# Side-chain swaps in a minibinder against a GTP-binding protein

The binder covers a largely helical surface of its target, a GTP-binding protein, along with a loop near the start of the target chain. Acidic and basic side chains mingle there with leucines and histidines, facing two helices of an 86-residue minibinder. All structures here are computed, so every effect on binding is a prediction rather than a measurement.

Target sequence: MSLEKHDLIHELPESKEAIHLLKTNSTHFAKLFDEYHEVDHAVHRVETGAENTSDEYLENLKKKRLNLKDQLFSMIREYEASTAS

Starting binder: GLILAIITYLALDREIRRLARQAWGLEGQEDEALRQQKAVPEGSPEARRYRREARRLNRRIRRTYRRAMPLVELRDQVEAIIIALA

The predicted pose of the binder on its target:
């Protein structure tokens, strides 16, 4: 049993369809999506106490996670704008 | 009995959800501090303030998750008792 999921779908529930389609139809999006979740999982292990790292290493992981999330959100928004009309 | 176990489960679940939402709010604030740090010159007084803010938020996030994890474990144990009594 775990805490409630902290993932991209949770943060953008109204974009679930776009995320599904992009993940299926864009290799670049799928790669970034997987990388985001790998980094997020690593952050979670440190934050819950399952792993130890330096504060600097964790800070860098969080910056990487933010960069990946911003790229994914930009791609999602662009996709939804292109299909809205 | 069963009724007490259900009440206990619901109280644990409520507190776990509260802590999770608190952590998510702090994560959003930390993300914003990190974005602001990136948007200003490296080594500036502004960058140092944003880095300090992000570090404070990081410590609070870690404490919040570390408080929540034992409650998740206990909720799982209480759930097993409920299933056994039902």
């Amino acid at each position: 049993m775990s805490l409630e999921k902290h993932d991209l779908i949770h943060e953008l529930p109204e974009s679930k369809e776009a995320i599904h389609l992009l993940k299926t139809n864009s290799t670049h999006f799928a790669k970034l999506f997987d990388e985001y979740h790998e980094v997020d999982h690593a952050v979670h292990r440190v934050e819950t106490g399952a792993e130890n790292t330096s504060d600097e290493y964790l800070e860098n992981l969080k910056k990487k996670r933010l960069n990946l999330k911003d790229q994914l959100f930009s791609m999602i928004r662009e996709y939804e704008a292109s299909t809205a009309s | 009995g069963l009724i007490l176990a259900i009440i206990t489960y619901l109280a644990l679940d409520r507190e776990i959800r509260r802590l999770a939402r608190q952590a998510w709010g702090l994560e959003g604030q930390e993300d914003e501090a990190l974005r602001q740090q990136k948007a200003v010159p490296e080594g500036s007084p502004e960058a140092r303030r944003y880095r300090r803010e992000a570090r404070r938020l990081n410590r609070r996030i870690r404490r919040t998750y570390r408080r929540a994890m034992p409650l998740v474990e206990l909720r799982d144990q209480v759930e097993a008792i409920i299933i056994a009594l039902a």

Each trial makes its swaps in the running best, initially the starting binder, and is compared with it.

## Trial 1

The variant with aspartate in place of Asn58 is predicted to bind worse. On the binder's second helix, Asn58 hydrogen-bonds to target Lys62. Aspartate makes this a salt bridge but sits near target Glu47, and with no added packing, repulsion may outweigh the gain.

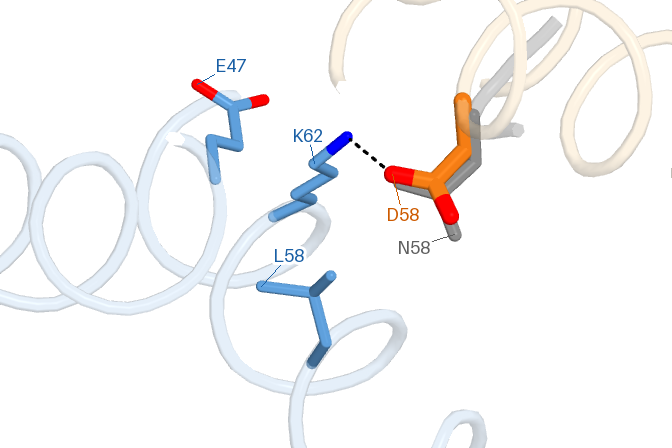
Aspartate in place of Asn58 near Glu47, Leu58 and Lys62, with the old side chain gray, the new one orange and target residues blue. Only one of the repeated predictions is pictured each time, with dashes for its possible hydrogen bonds; the description keeps to bonds found in a majority of the models.

## Trial 2

Tyrosine in place of Ile16, glutamate in place of Arg62 and valine in place of Asp76 are together predicted to reduce affinity sharply. No reliable bound arrangement emerges. Arg62 normally lies against target Glu47 and pairs with Asp55, so reversing its charge is a plausible cause, though the other swaps may contribute.

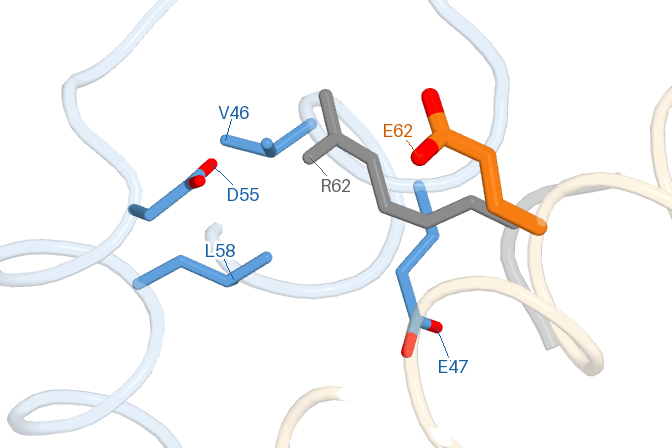
Glutamate in place of Arg62, overlaid on the earlier pose near target Glu47 and Asp55.

## Trial 3

With phenylalanine in place of Leu34, predicted affinity goes up. On the first helix, leucine rests against target Lys62 and Lys63, while the ring also reaches Glu59 and Leu66. Covering more of these side chains' nonpolar carbons probably helps. Binder Gln37 gains a hydrogen bond to target Lys63, although binder Arg51 loses its packing against Glu59. This becomes the running best.

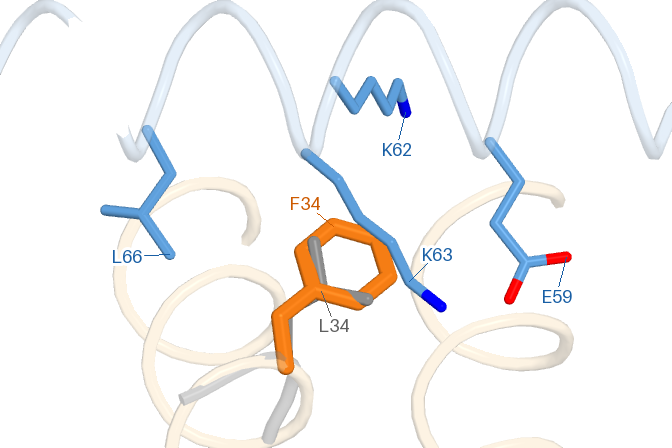
Phenylalanine in place of Leu34 among target Glu59, Lys62, Lys63 and Leu66.

## Trial 4

The modeled interaction benefits from methionine in place of Glu27, tyrosine in place of Gly28 and leucine in place of Lys38. Methionine removes a negative charge near target Glu47 and lies against His6 and Arg65. Where glycine offers no lasting contact, tyrosine hydrogen-bonds to target His6 and leans on it and Glu11. Position 38 stays clear of the target. Binder Arg21 also pairs with target Glu4, and binder Trp24 reaches His10. The swaps share the credit, and all enter the running best.

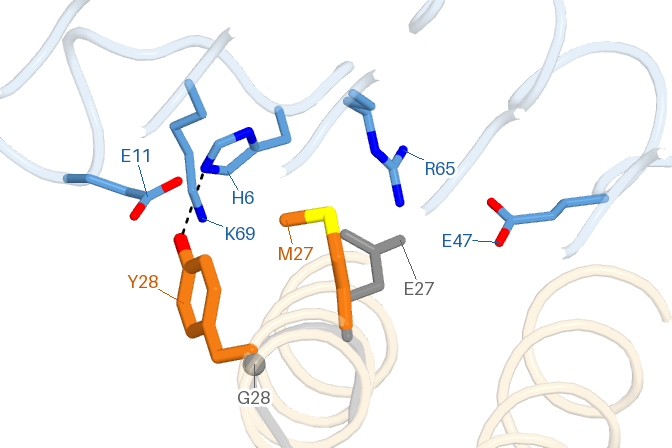
Methionine in place of Glu27 and tyrosine in place of Gly28 near target His6, Glu11, Glu47 and Arg65.

## Trial 5

It would seem that glutamine in place of Met69 leaves predicted affinity about where it was. Methionine rests on target Thr48, which glutamine only grazes, suggesting that this second-helix contact contributes little. Met69 stays.

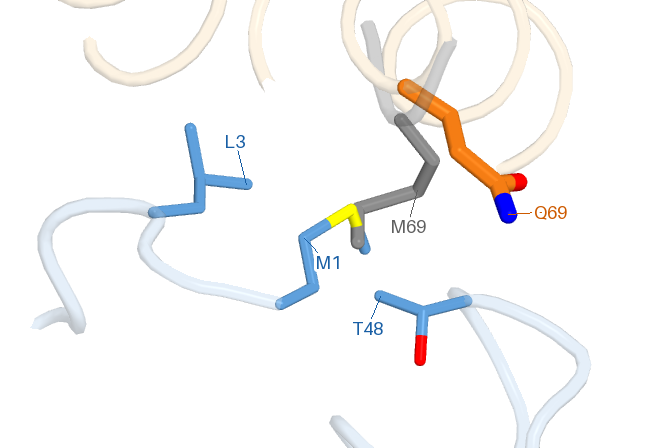
Glutamine in place of Met69 beside target Thr48.

## Trial 6

Threonine in place of Met27, asparagine in place of Arg55 and tyrosine in place of Ile61 bring a large predicted impairment. Threonine gives up target Arg65 and hydrogen-bonds to the Lys5 backbone, while asparagine loses the salt bridge to target Glu59. Tyrosine leaves target Glu47 for Lys5 and the Leu3 backbone. The binder shifts, pulling its Trp24 off target Glu4 and His6, and the new bonds apparently cannot compensate.

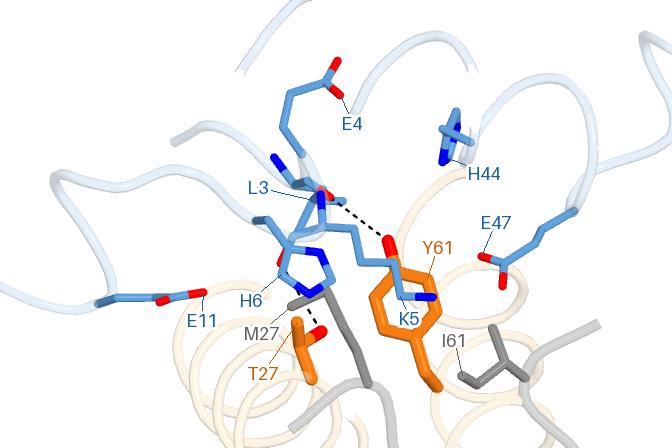
Threonine in place of Met27 and tyrosine in place of Ile61 near target Leu3, Lys5, His6 and Glu47.

## Trial 7

The variant with threonine in place of Ile16 is predicted to bind about as well. Either side chain merely brushes target Leu3, which may explain the tolerance. Binder Arg17 gains a salt bridge to target Glu4 without evident benefit, and Ile16 stays.

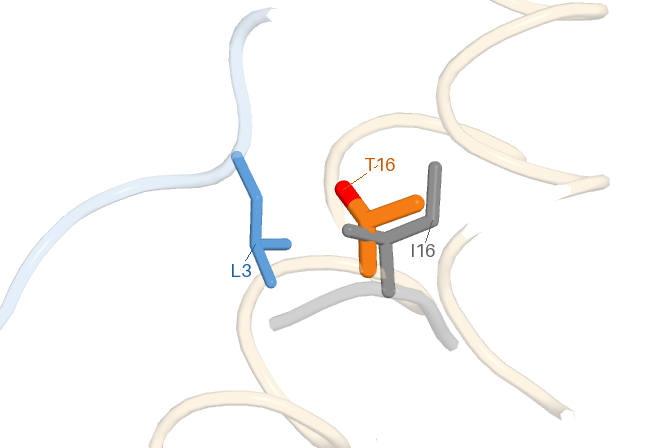
Threonine in place of Ile16 near target Leu3.

## Trial 8

Leucine in place of Glu30, alanine in place of Ile61 and leucine in place of Asp76 are jointly classed as strongly affinity-reducing in the prediction. Leu30 still touches target Lys62 and removes a like charge near Glu47, but cannot form glutamate's salt bridge. Alanine scarcely reaches target Glu47, which isoleucine covers, and position 76 has no lasting contact either way. The lost bridge and thinner packing could both matter.

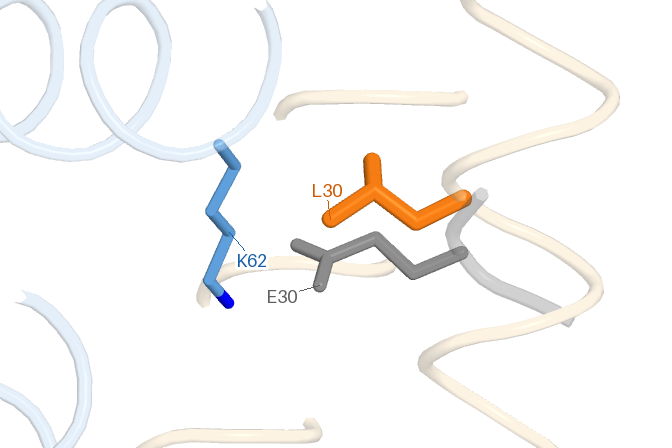
Leucine in place of Glu30 beside target Lys62.

## Trial 9

With glutamine in place of Arg21, predicted affinity is roughly flat. The first-helix salt bridge to target Glu4 disappears with nothing replacing it, so it appears dispensable, perhaps because water competes well for these charges. Arg21 stays.

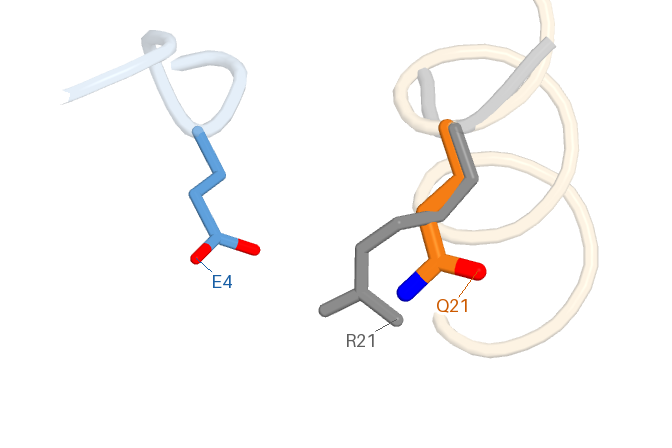
Glutamine in place of Arg21 near target Glu4.

## Trial 10

The modeled interaction is essentially unaffected by histidine in place of Tyr28. Histidine lets go of target His6 but stays against Glu11 and hydrogen-bonds to it. A different polar ring can apparently serve here, though the running best keeps tyrosine.

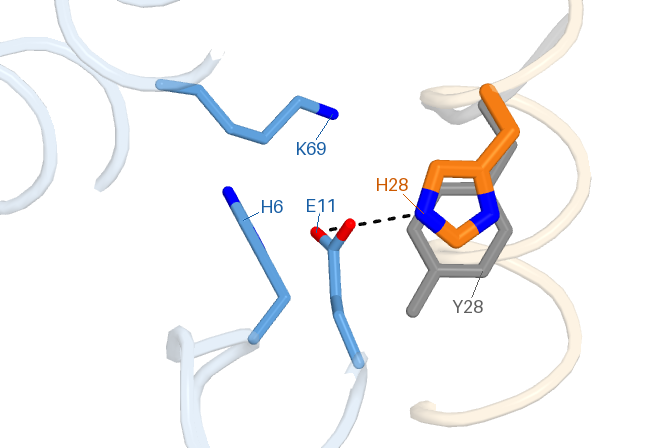
Histidine in place of Tyr28 near target His6 and Glu11.

## Trial 11

It would seem that alanine in place of Arg21, asparagine in place of Tyr28 and tyrosine in place of Glu30 leave predicted affinity far lower. Alanine drops the bridge to target Glu4, and asparagine reaches neither His6 nor Glu11. Tyr30 touches target Lys62 without pairing with its charge, and binder Phe34 slips off that lysine. Since trial 9 tolerates losing the Glu4 bridge, positions 28 and 30 are the likelier causes.

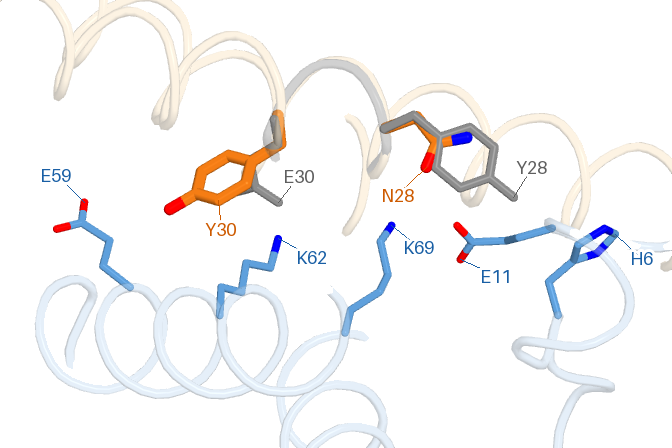
Asparagine in place of Tyr28 and tyrosine in place of Glu30 near target His6, Glu11 and Lys62.

## Trial 12

Glutamine in place of Arg51, glutamate in place of Asn58 and lysine in place of Arg62 are a probable wash for predicted binding. Glutamine turns the salt bridge with target Glu59 into a hydrogen bond, and lysine preserves the contact with Glu47. Like aspartate in trial 1, Glu58 pairs with target Lys62 close to Glu47, but it also packs against Glu47 and Leu58. That may offset repulsion, as may the accompanying swaps. None is kept.

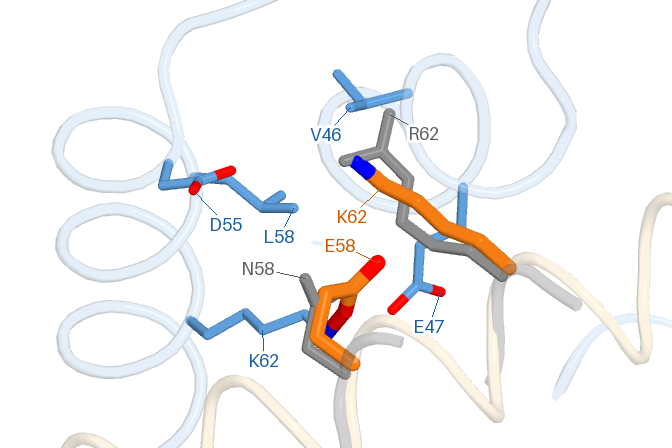
Glutamate in place of Asn58 and lysine in place of Arg62 near target Glu47, Leu58 and Lys62.

## Trial 13

The variant with lysine in place of Glu30, methionine in place of Phe34 and phenylalanine in place of Tyr65 is predicted to bind far worse. Its placement is too uncertain to read contacts. Lysine would bring a positive charge to target Lys62, while phenylalanine removes the hydroxyl from a ring nestled among target Leu3, His44, Glu47 and Thr48. Charge reversal is a reasonable but unproven suspect.

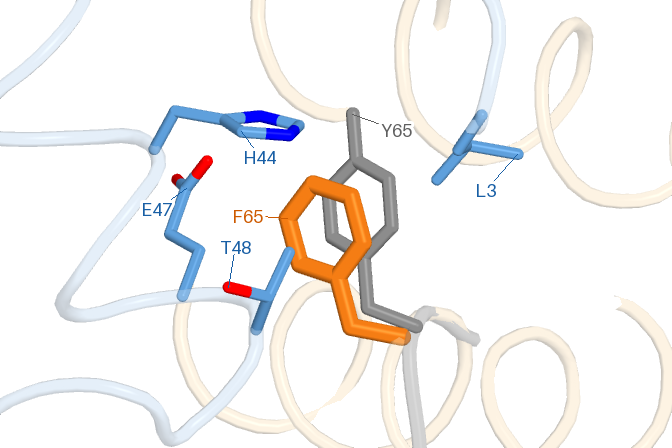
Phenylalanine in place of Tyr65, overlaid on the earlier pose among target Leu3, His44, Glu47 and Thr48.

## Trial 14

Methionine in place of Phe34, on its own, is predicted to be about affinity-neutral. It gives up target Glu59 and Lys63 but lies against Lys62 and Leu66, so a long, flexible nonpolar chain seems an adequate substitute. This swap alone therefore does not explain trial 13. Phe34 stays.

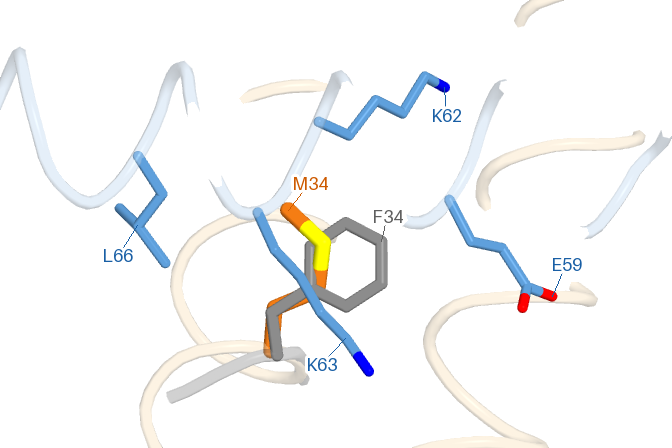
Methionine in place of Phe34 near target Lys62 and Leu66.

## Trial 15

With aspartate in place of Phe34, alanine in place of Arg35 and phenylalanine in place of Arg51, predicted affinity falls steeply. No dependable pose is found. The swaps remove the ring covering target Lys62 and Lys63, an arginine that touches Leu66 and pairs with Asp70, and a charged partner of Glu59. Their combined loss may undo the interface.

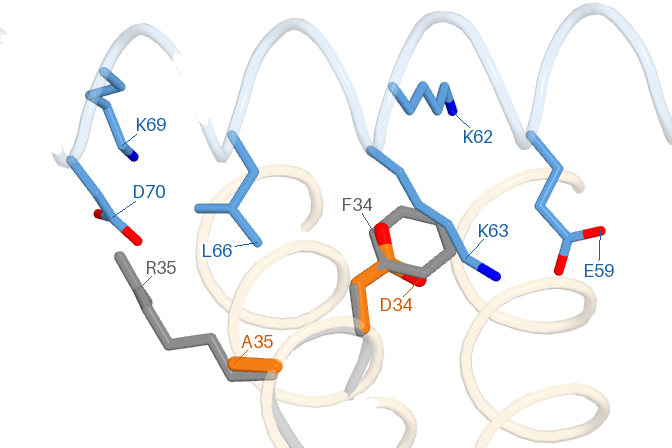
Aspartate in place of Phe34 and alanine in place of Arg35, overlaid on the earlier pose near target Lys62, Lys63, Leu66 and Asp70.

## Trial 16

The modeled interaction suffers greatly with glutamate in place of Met27, leucine in place of Tyr28 and aspartate in place of Glu30. Glu27 forms salt bridges with target Lys62 and Arg65 but restores the like charge near Glu47. Leucine loses target His6 and Glu11, and Asp30 keeps the Lys62 bridge without the packing. The binder moves, and its Trp24 leaves target Glu4 and His10. Added salt bridges seem a poor trade for this close fit.

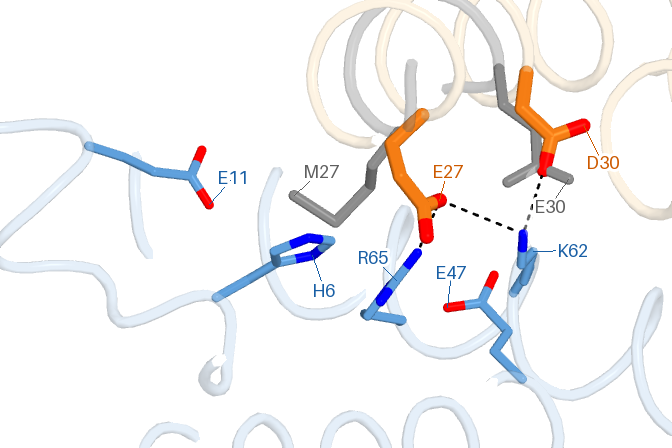
Glutamate in place of Met27 and aspartate in place of Glu30 near target His6, Glu47, Lys62 and Arg65.

## Trial 17

It would seem that glutamate in place of Met27, leucine in place of Phe34 and histidine in place of Arg51 leave predicted affinity lower. Glutamate abandons target His6 and Arg65 and sits near Glu47, while binder Tyr28 also loses His6. Leucine no longer reaches target Glu59, with which histidine makes a hydrogen bond instead of a salt bridge. Undoing swaps from trials 3 and 4 plausibly explains the decline.

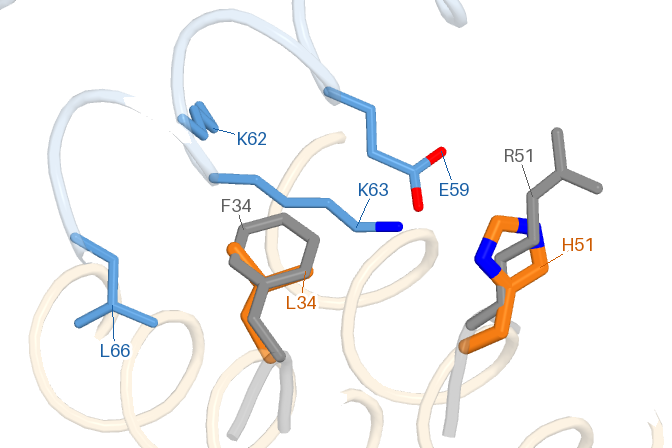
Leucine in place of Phe34 and histidine in place of Arg51 near target Glu59, Lys62 and Lys63.

## Trial 18

Glutamine in place of Arg51 is probably a wash for modeled affinity. As in trial 12, a hydrogen bond replaces the salt bridge to target Glu59. That seems sufficient, perhaps because binder Arg55 still supplies a positive partner. Arg51 stays.

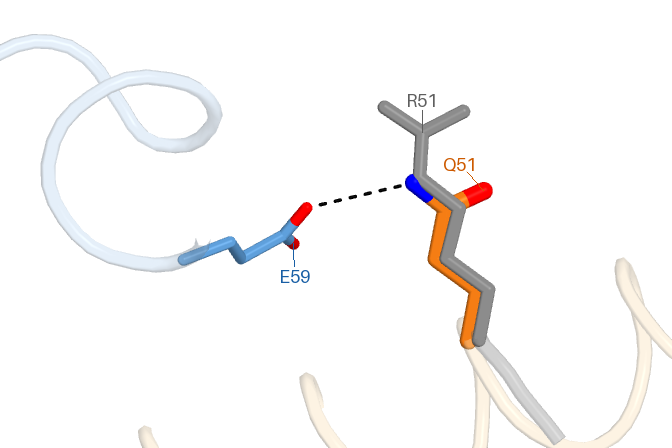
Glutamine in place of Arg51 beside target Glu59.

## Trial 19

The variant with serine in place of Phe34, aspartate in place of Ile61 and lysine in place of Asp76 is predicted to bind much worse. Serine only skims target Lys63 and Leu66. Asp61 pairs with target Lys62 but replaces nonpolar contact at Glu47 with a like charge, and position 76 remains out of contact. Binder Tyr28 also loses its hydrogen bond to target His6. Lost packing and repulsion probably combine.

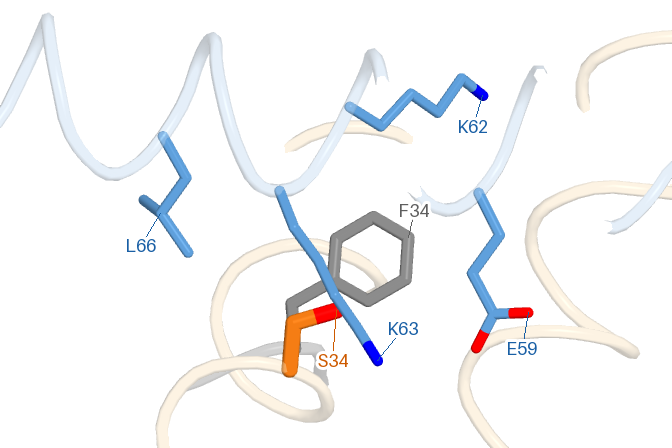
Serine in place of Phe34 near target Glu59, Lys62, Lys63 and Leu66.

## What this target wants from a binder

The best design overall comes from trial 4 and carries Met27, Tyr28, Phe34 and Leu38. It has a confidently modeled interface and is predicted to bind far better than the starting binder.

Final binder: GLILAIITYLALDREIRRLARQAWGLMYQEDEAFRQQLAVPEGSPEARRYRREARRLNRRIRRTYRRAMPLVELRDQVEAIIIALA

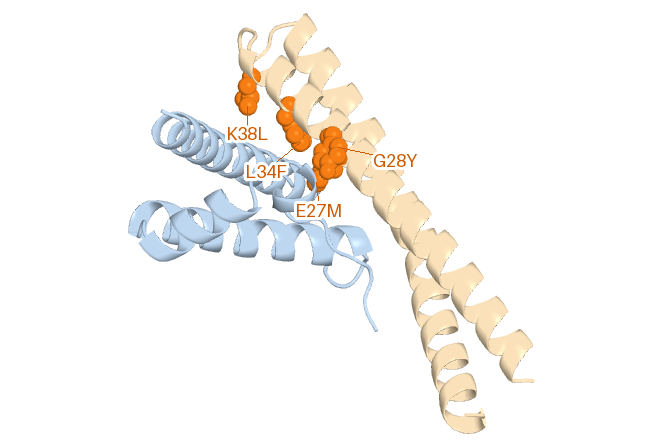
The final complex, with the target pale blue, the binder pale orange and side chains that differ from the start as orange spheres.

The predictions favor close packing over this charged surface. The clearest case is binder position 34, where phenylalanine or methionine covers the target helix around Lys62. Near target His6 and Glu11, they favor methionine at 27 and a hydrogen-bonding ring at 28, though the gain there comes from combined swaps. Binder Trp24 and Tyr65 make broad contacts, but neither is tested alone.

Grouped swaps suggest keeping binder Glu30 for target Lys62, Arg35 for Asp70, Arg55 for Glu59, and Ile61 and a basic residue at 62 against Glu47. Binder positions 16, 21, 51 and 69 tolerate neutral polar replacements.

The predictions argue against small polar residues at 34, charge reversals at 30 or 62, and new acids near target Glu47, particularly aspartate at 58, whose salt bridge to target Lys62 comes with weaker predicted binding.